The target is a DUF3240 domain-containing protein.

Target sequence: MPEQVIFTLNVPTDLKDDVVDKLITFSSITGFNLKTISGYSKEHSQFDIAEQVEGYRAFYQIEVLIPLTDIKQLKASLNPICQPAKLKYWLTPVIESAHF

Starting antibody Fv, numbered sequentially along each chain: VH: QVQLVQSGAEVKKPGASVKVSCKAFGYTFTDYFIHWVRQAPGQGLEWVGWIHINIGYQRYAQKFQGRVTMTRDTSISTAYMELSRLRSDDTAVYYCARQETSLHYALASWGQGTMVTVSS VL: DIQMTQSPSSVSASVGDRVTIACQASQYIDGDLNWYQQRPGKAPQLLIYKGSDLHSGVPSRFSGSGSGTDFTLTINSLQPEDFATYYCQQNAVIRLTFGGGTKLEIK

Co-folded model of the target and the binder:
Amino acid sequence: MPEQVIFTLNVPTDLKDDVVDKLITFSSITGFNLKTISGYSKEHSQFDIAEQVEGYRAFYQIEVLIPLTDIKQLKASLNPICQPAKLKYWLTPVIESAHF
Amino acid sequence: QVQLVQSGAEVKKPGASVKVSCKAFGYTFTDYFIHWVRQAPGQGLEWVGWIHINIGYQRYAQKFQGRVTMTRDTSISTAYMELSRLRSDDTAVYYCARQETSLHYALASWGQGTMVTVSS
Amino acid sequence: DIQMTQSPSSVSASVGDRVTIACQASQYIDGDLNWYQQRPGKAPQLLIYKGSDLHSGVPSRFSGSGSGTDFTLTINSLQPEDFATYYCQQNAVIRLTFGGGTKLEIK
């Protein structure tokens, strides 16, 4: 099992600030990346009218390097924000993370 | 023993500013966050904002944007809240409170409160 | 913002009574709800966190229940020191919000 993982989450614009504020409270997170993406999905239930016409939704993608042992606590902290919106996340194993 | 000790009562005129201090004892100040909460006489509790002591990030309630500034001085373990352009409806007791990680981030430790009175 | 609707706004009760106070969130907050007691002239004190977990030193006659949007504080066998104002508060997001309070008065 890897010591660390990258936790990746795609977050709609209206939830981004709430998610970022939660991430800032985690001491085991020294930083995270935020980038704008366009997401496509076969499921349109969460799209507004403009998104439904264009077939995509604007998101922020957040990537967090975090110890695997902290993932359960991180998910619990994000659940009130993420569960109602059914936000998808995934974990990527990290072979090595260090500073030169 | 965690303890938050706030500065004394203030009487201000409309248009002035007030700066309330909150000195922390009994813990590593930079490991925690401070919330500010106010209570007008006879009214409920109202969140003003929050400061991450270590990295200095702040988040303010929308109604206070542009009028409130939260800072800290880690060398003396003290948090500050400054409210400018005061008006009579800013009359309230202002509390600082520490977010308690082990209690699922509940506000378990509160200062004694600072009464700020704004009158002409 | 997540609005917290607390009811009733006041309750008159006698020592020994059971009192129930309700709190409803305007959106899903999982179990991220806290209860505070405030005596006149004093700072609020934490009673219950995470919906149902008793803070250290709080008497067992206090209990919390609920999840999602609907929460309840129950006080069994009311004591004289329990006459105070009670607030619910969500911390599902950093931008905290409180219920309007419930004043518990002696009958």

All structures and binding changes here are computed predictions, not measurements.

With heavy-chain Ile55Asn, in CDR-H2, the antibody's predicted association with the target seems to deteriorate. Ile55 only grazes target Ile24, and the asparagine mutant cannot be placed on the target with confidence. A polar amide may be a poor neighbor for that hydrophobic side chain. The starting design remains the parent sequence, meaning the best design so far, from which each new mutant is made and against which it is judged.

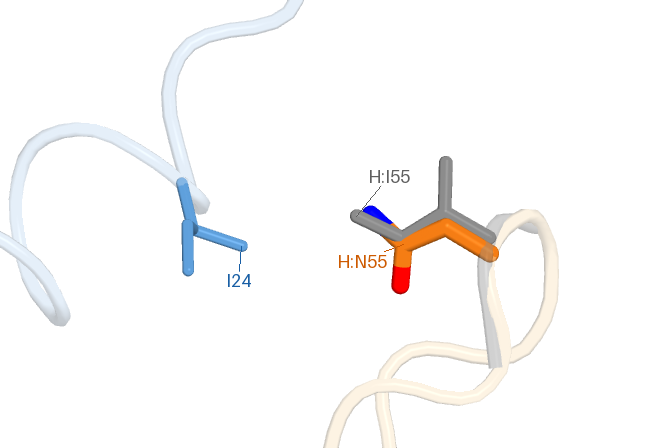
Heavy-chain Ile55Asn laid onto the parent's pose near target Ile24, with the old side chain in gray, the new one in orange and the target in blue. Dashes in these pictures mark polar contacts in a single prediction; only those that persist from model to model count as bonds in the text.

Carrying heavy-chain Tyr57Leu, also in CDR-H2, the antibody is predicted to be a weaker binder than the parent sequence. Tyr57 rests against target Ile24, while the leucine mutant has no reliable bound structure. Leucine is hydrophobic too, so what it lacks may be the ring's broad face, its reach or its hydroxyl.

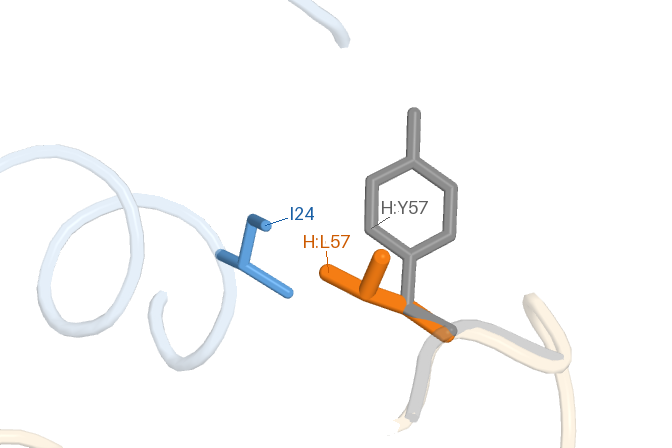
Heavy-chain Tyr57Leu overlaid on the parent's pose beside target Ile24.

When heavy-chain His52Trp is applied, binding is expected to weaken. In CDR-H2, His52 lies against target Ile24 and hydrogen-bonds to its backbone. The mutant's position is uncertain, but a hydrogen bond needs a particular distance and angle, which the bulkier indole may be unable to match.

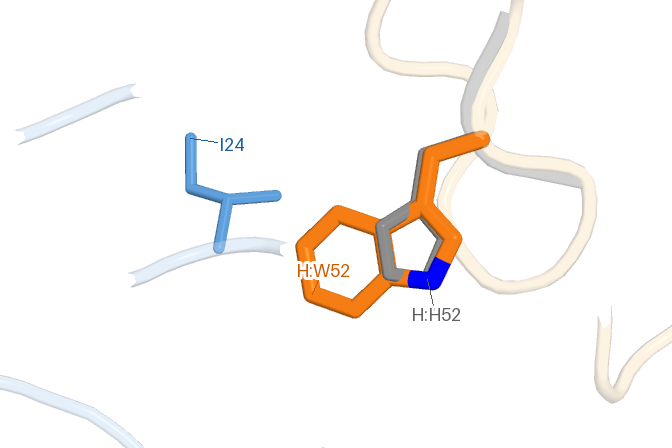
Heavy-chain His52Trp on the parent's pose, shown with target Ile24.

With heavy-chain Tyr57Val, the modelled association appears to worsen. The mutation removes the ring that meets target Ile24, and no dependable complex emerges. Since valine and leucine both fall short of tyrosine, this position probably needs more than a smaller aliphatic side chain can offer.

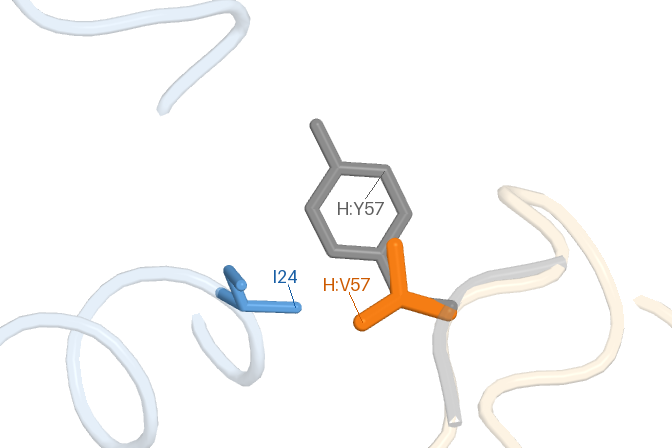
Heavy-chain Tyr57Val laid onto the parent's pose next to target Ile24.

Carrying light-chain Tyr28Leu, the antibody is expected to bind less well than the parent sequence. This CDR-L1 tyrosine lies across Pro80, Gln83 and Pro84, a helical stretch of the target. Leucine's contacts cannot be read with confidence, though a flat ring plausibly covers the prolines better than a branched chain does.

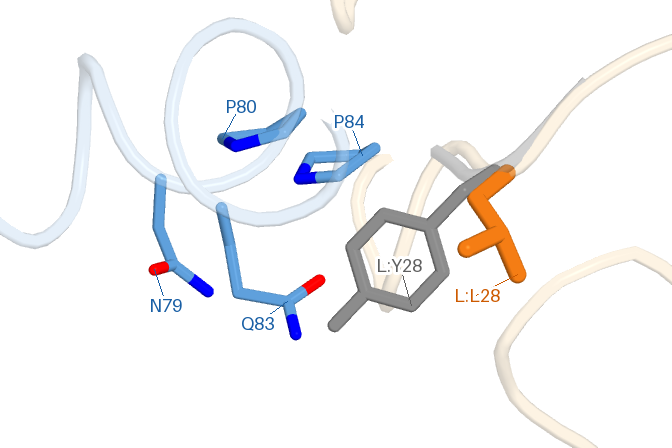
Light-chain Tyr28Leu on the parent's pose, with target Asn79, Pro80, Gln83 and Pro84.

When heavy-chain Ile53Pro is introduced, predicted binding weakens. Ile53 has no lasting contact with the target and the mutant has no trustworthy placement, so contacts do not explain the result. Proline restricts the backbone and might disturb CDR-H2 right beside His52.

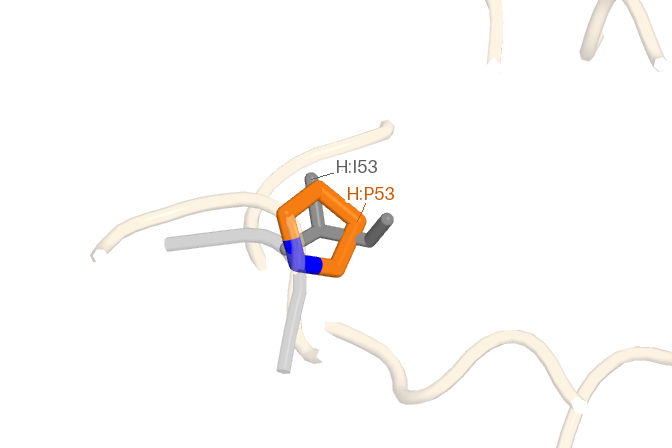
Heavy-chain Ile53Pro on the parent's pose, with no target residue close enough to draw.

With heavy-chain Tyr105Ser + light-chain Val93Tyr, the computed association seems to deteriorate. In the parent sequence, Tyr105 of CDR-H3 brushes target Thr25, Phe26 and Gln73, while Val93 of CDR-L3 nestles against target Asp18 and Ile81. The double mutant yields no convincing complex. Losing one ring could cost surface contact and adding the other could cause crowding, but the effects cannot be separated here.

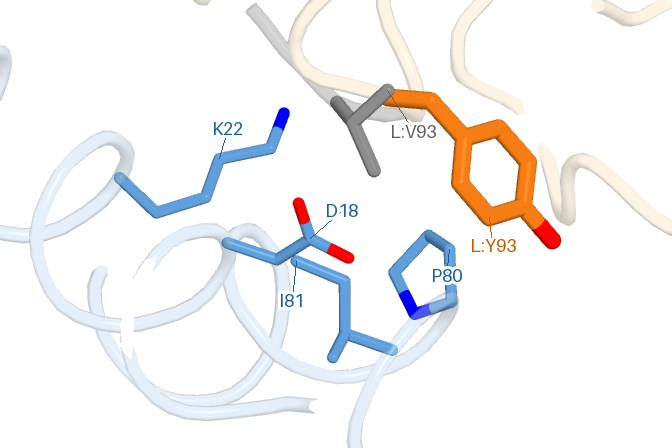
Light-chain Val93Tyr with target Asp18, Lys22, Pro80 and Ile81.

Carrying heavy-chain Tyr105Ala alone, the antibody is predicted to bind more weakly than the parent sequence. Its placement becomes uncertain once the side chain is cut to a methyl group. The tyrosine's faint contacts with target Thr25, Phe26 and Gln73 may matter more than they appear to, or the ring may help shape CDR-H3.

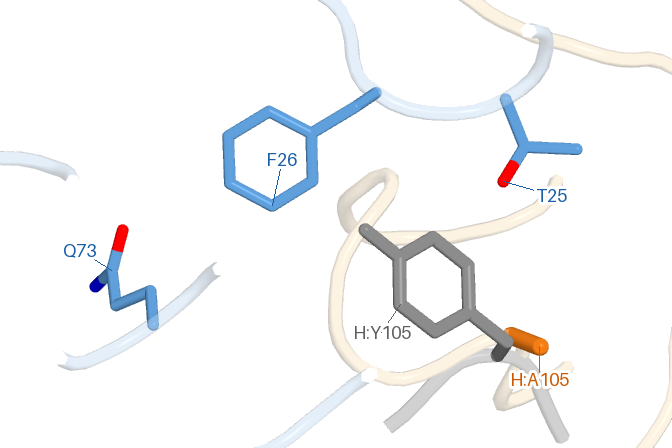
Heavy-chain Tyr105Ala with target Thr25, Phe26 and Gln73.

When light-chain Ala92Val is applied, the modelled hold on the target weakens. Ala92, in CDR-L3, sits against target Pro80 and uses its own backbone to hydrogen-bond to target Lys22. The mutant's structure is too uncertain to show what happens, but valine's extra methyl groups may not fit where the backbone comes so close.

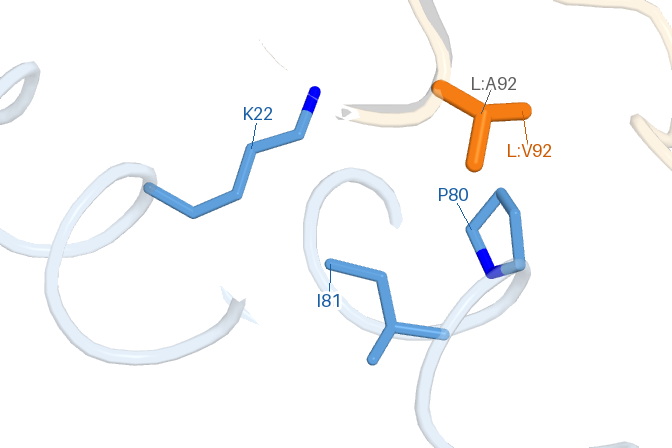
Light-chain Ala92Val with target Lys22, Pro80 and Ile81.

With heavy-chain Gly56Pro, the predicted association seems to improve greatly. Neither glycine nor proline keeps a steady contact with the target at this CDR-H2 position, but the neighboring Ile55 now settles against target Ile24. The effect is probably indirect: exchanging the most flexible residue for the most constrained may hold the loop in a shape suited to binding. This mutant becomes the parent sequence.

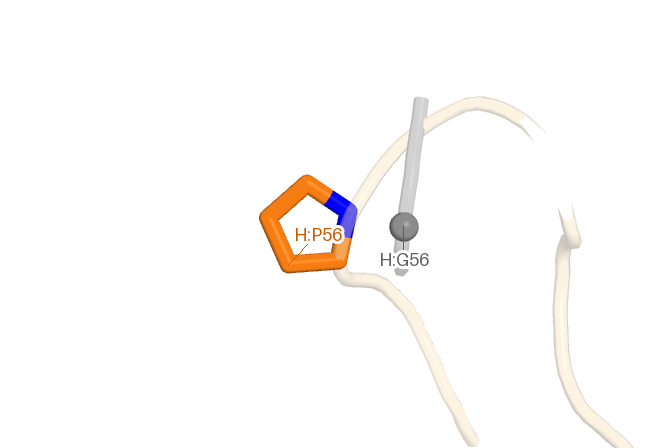
Heavy-chain Gly56Pro, with no target residue near enough to be shown.

Carrying heavy-chain Arg59Gln, the antibody is expected to be a far weaker binder than the new parent sequence. There, Arg59 of CDR-H2 forms salt bridges with target Asp17 and Asp21 and also leans on Asp21. Glutamine can hydrogen-bond but brings no positive charge to this acidic patch, which may be why the mutant lacks a credible bound position.

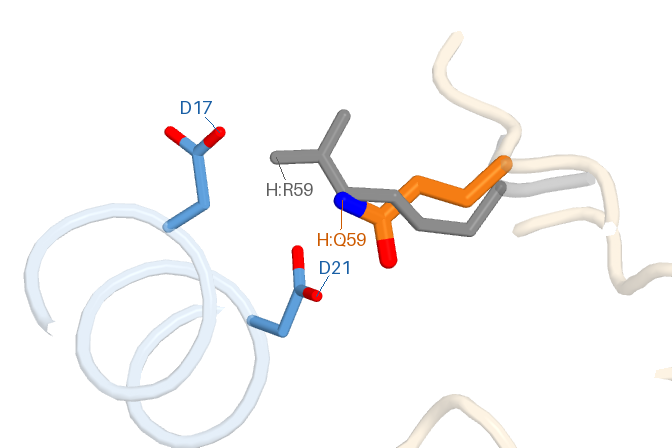
Heavy-chain Arg59Gln overlaid on the parent's pose, with target Asp17 and Asp21.

When heavy-chain Arg59Gly is applied, binding is predicted to weaken sharply. Glycine leaves no side chain to reach target Asp17 or Asp21, and the complex is again uncertain. A large loss with both glutamine and glycine suggests that arginine's charge, delivered at the end of a long side chain, is what counts.

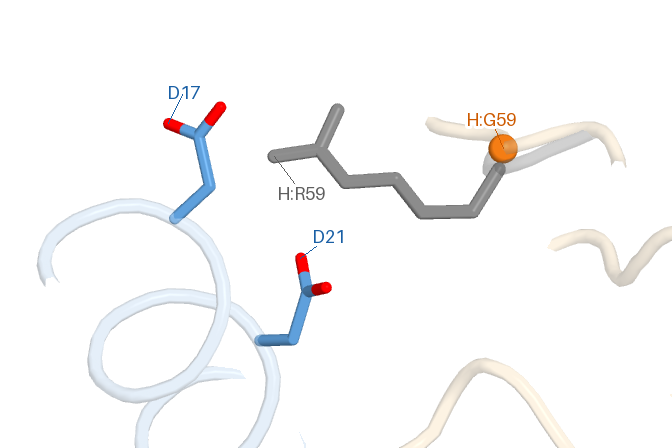
Heavy-chain Arg59Gly on the parent's pose beside target Asp17 and Asp21.

With light-chain Asp30Gly, the modelled association seems to hold. Asp30, in CDR-L1, hydrogen-bonds to target Asn79 and rests on Pro80, whereas glycine merely skims Pro80. Elsewhere, light-chain Asp32 comes up against Pro80, and heavy-chain Arg59 loses its salt bridge to target Asp17. The lost contacts appear to be dispensable or offset by the new one. With no clear gain, the parent sequence keeps Asp30.

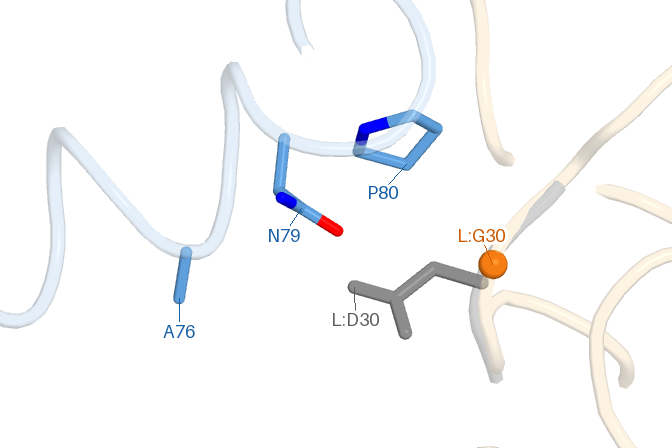
Light-chain Asp30Gly with target Ala76, Asn79 and Pro80.

Carrying light-chain Ile94Leu, the antibody is predicted to be a stronger binder than the parent sequence. In the parent, this CDR-L3 isoleucine contacts target Asp21, while leucine reaches Lys22 and Thr25 as well. Heavy-chain Trp50 also gains contact with Asp21 and light-chain Arg95 forms a salt bridge with target Asp18, although the backbone of light-chain Asn91 loses its hydrogen bond to Lys22. Leucine is the same size as isoleucine but branches farther from the backbone, which may fit the target helix better. The mutation is carried forward.

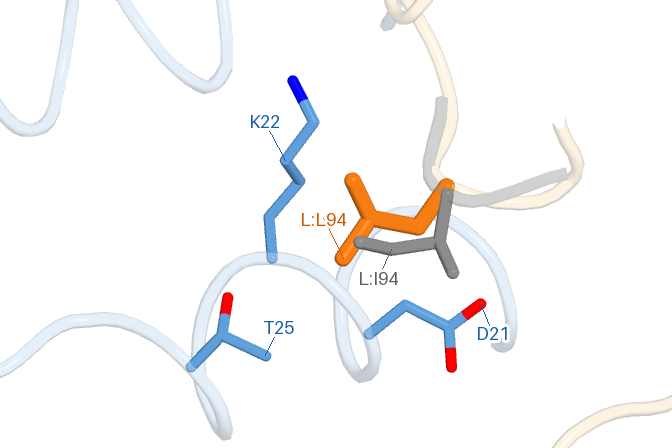
Light-chain Ile94Leu with target Asp21, Lys22 and Thr25.

When light-chain Val93Ile is applied, binding is expected to stay about the same. Isoleucine meets target Asp18 and Ile81 just as valine does. Light-chain Asp32 picks up a salt bridge with target Lys22, while heavy-chain Arg59 loses its close packing against target Asp21. There seems to be room for an extra carbon but no net reward, so Val93 stays.

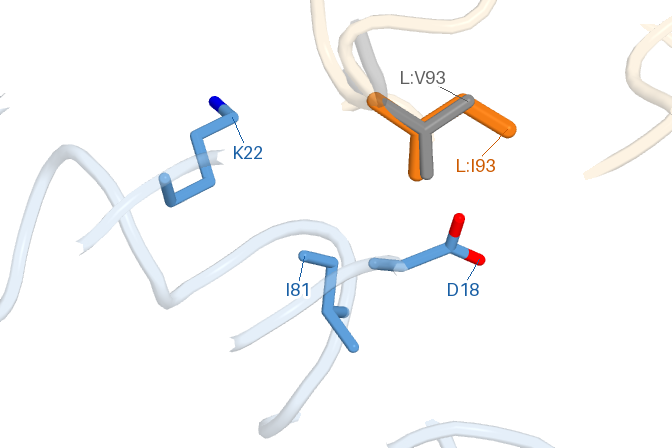
Light-chain Val93Ile with target Asp18, Lys22 and Ile81.

With heavy-chain Gln99Met + light-chain Asp32Glu, the computed association seems to improve. In CDR-H3, Met99 only grazes target Thr25, as the glutamine does. In CDR-L1, Asp32 is at the edge of contact with target Lys22 and Pro80, while the longer Glu32 sits firmly against Pro80.

The surroundings shift too. Heavy-chain Tyr105 now lies against target Lys22 and hydrogen-bonds to Thr25, heavy-chain Arg59 trades its salt bridge with target Asp17 for one with Asp18, and light-chain Leu94 loses its packing against Thr25. Drawing Tyr105 into the interface may account for some of the gain, but neither mutation is tested alone, so neither can take the credit. Both enter the parent sequence.

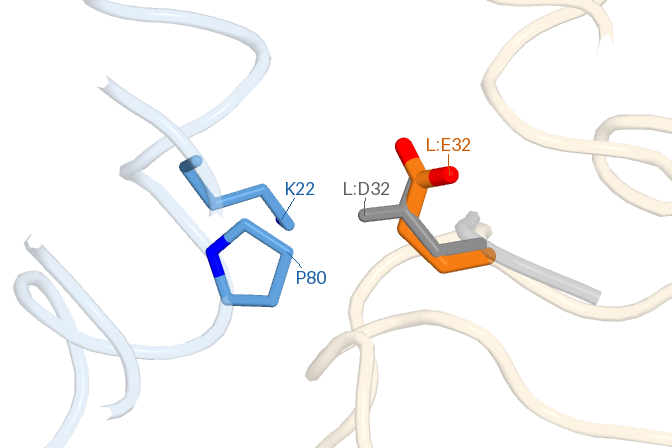
Light-chain Asp32Glu with target Lys22 and Pro80.

Carrying light-chain Asp30Gln, the antibody is predicted to bind about as well as the parent sequence. Glutamine preserves the hydrogen bond to target Asn79 and the contact with Pro80, and adds packing against Asn79, while light-chain Tyr28 slips off Pro80. As glycine is also tolerated here, the negative charge seems unnecessary. The mutation is not kept.

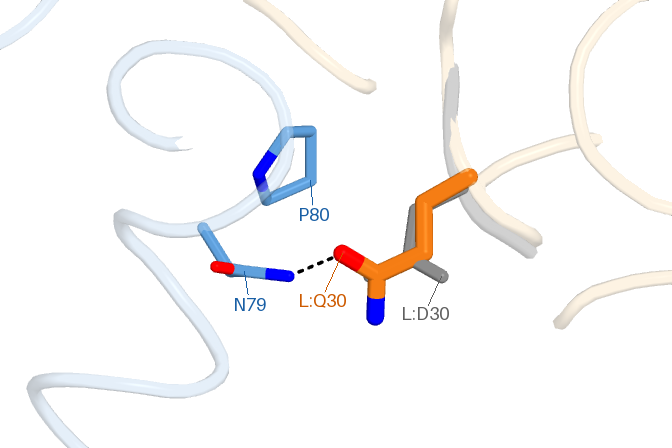
Light-chain Asp30Gln with target Asn79 and Pro80.

When light-chain Tyr28Phe is applied, modelled binding persists essentially unchanged. Phenylalanine covers target Pro80, Gln83 and Pro84 as tyrosine does, but gives up the hydrogen bond to Gln83. Set beside the earlier loss with leucine, this suggests that the aromatic ring matters more than its hydroxyl. The parent sequence retains Tyr28.

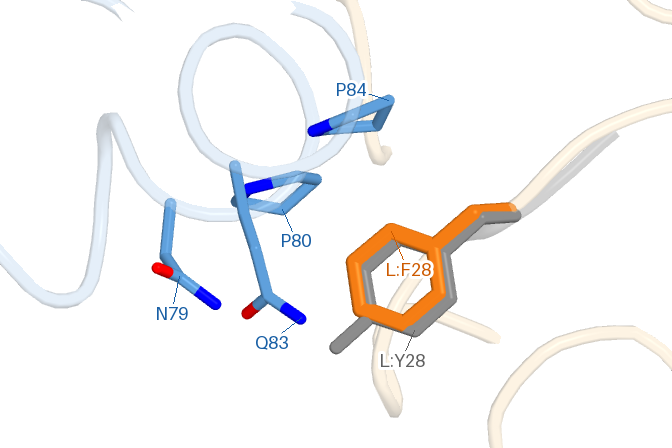
Light-chain Tyr28Phe with target Asn79, Pro80, Gln83 and Pro84.

The best design overall combines heavy-chain Gly56Pro + Gln99Met with light-chain Asp32Glu + Ile94Leu. It is predicted to bind far better than the starting antibody, and its interface is modelled with confidence.

Final sequence: VH: QVQLVQSGAEVKKPGASVKVSCKAFGYTFTDYFIHWVRQAPGQGLEWVGWIHINIPYQRYAQKFQGRVTMTRDTSISTAYMELSRLRSDDTAVYYCARMETSLHYALASWGQGTMVTVSS VL: DIQMTQSPSSVSASVGDRVTIACQASQYIDGELNWYQQRPGKAPQLLIYKGSDLHSGVPSRFSGSGSGTDFTLTINSLQPEDFATYYCQQNAVLRLTFGGGTKLEIK

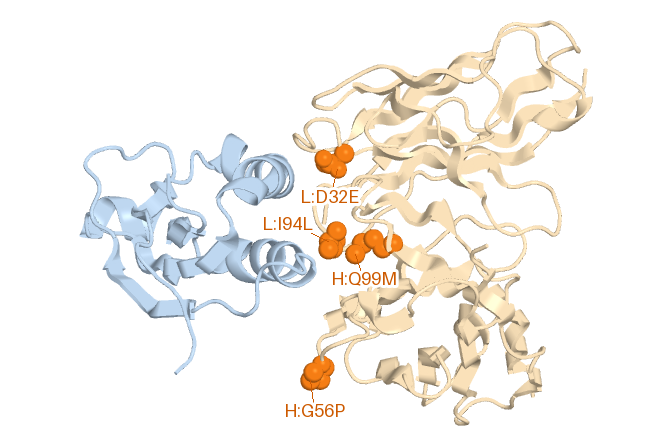
The whole final complex, with the target in pale blue, the antibody in pale orange and the side chains that differ from the start as orange spheres.

The predictions favor a binder that spans two mostly helical stretches of the target, Asp17 to Thr25 and Ser77 to Pro84. Facing the target's Asp17, Asp18 and Asp21, they favor long, positive side chains, above all heavy-chain Arg59, joined by light-chain Arg95. Around target Ile24 and Thr25, they favor a largely aromatic cradle of heavy-chain Phe33, Trp50, His52, Ile55 and Tyr57, with Pro56 probably steadying CDR-H2. Heavy-chain Tyr105 links the two stretches, hydrogen-bonding to target Thr25 and Ser77.

On the light chain, the preference is for an aromatic ring at 28 over the target's prolines, a small alanine at 92, valine or isoleucine at 93, and leucine at 94. Light-chain Glu32 is favored as a pair with heavy-chain Met99, while light-chain position 30 is forgiving.

The predictions argue most strongly against removing the charged side chain of heavy-chain Arg59. They also disfavor trading the rings at heavy-chain 57 and 105 or light-chain 28 for smaller, nonaromatic side chains, adding bulk at heavy-chain 52 or light-chain 92, and putting asparagine at heavy-chain 55. Proline depends on its place in the loop: it is predicted to weaken binding at heavy-chain 53 and to strengthen it greatly at 56.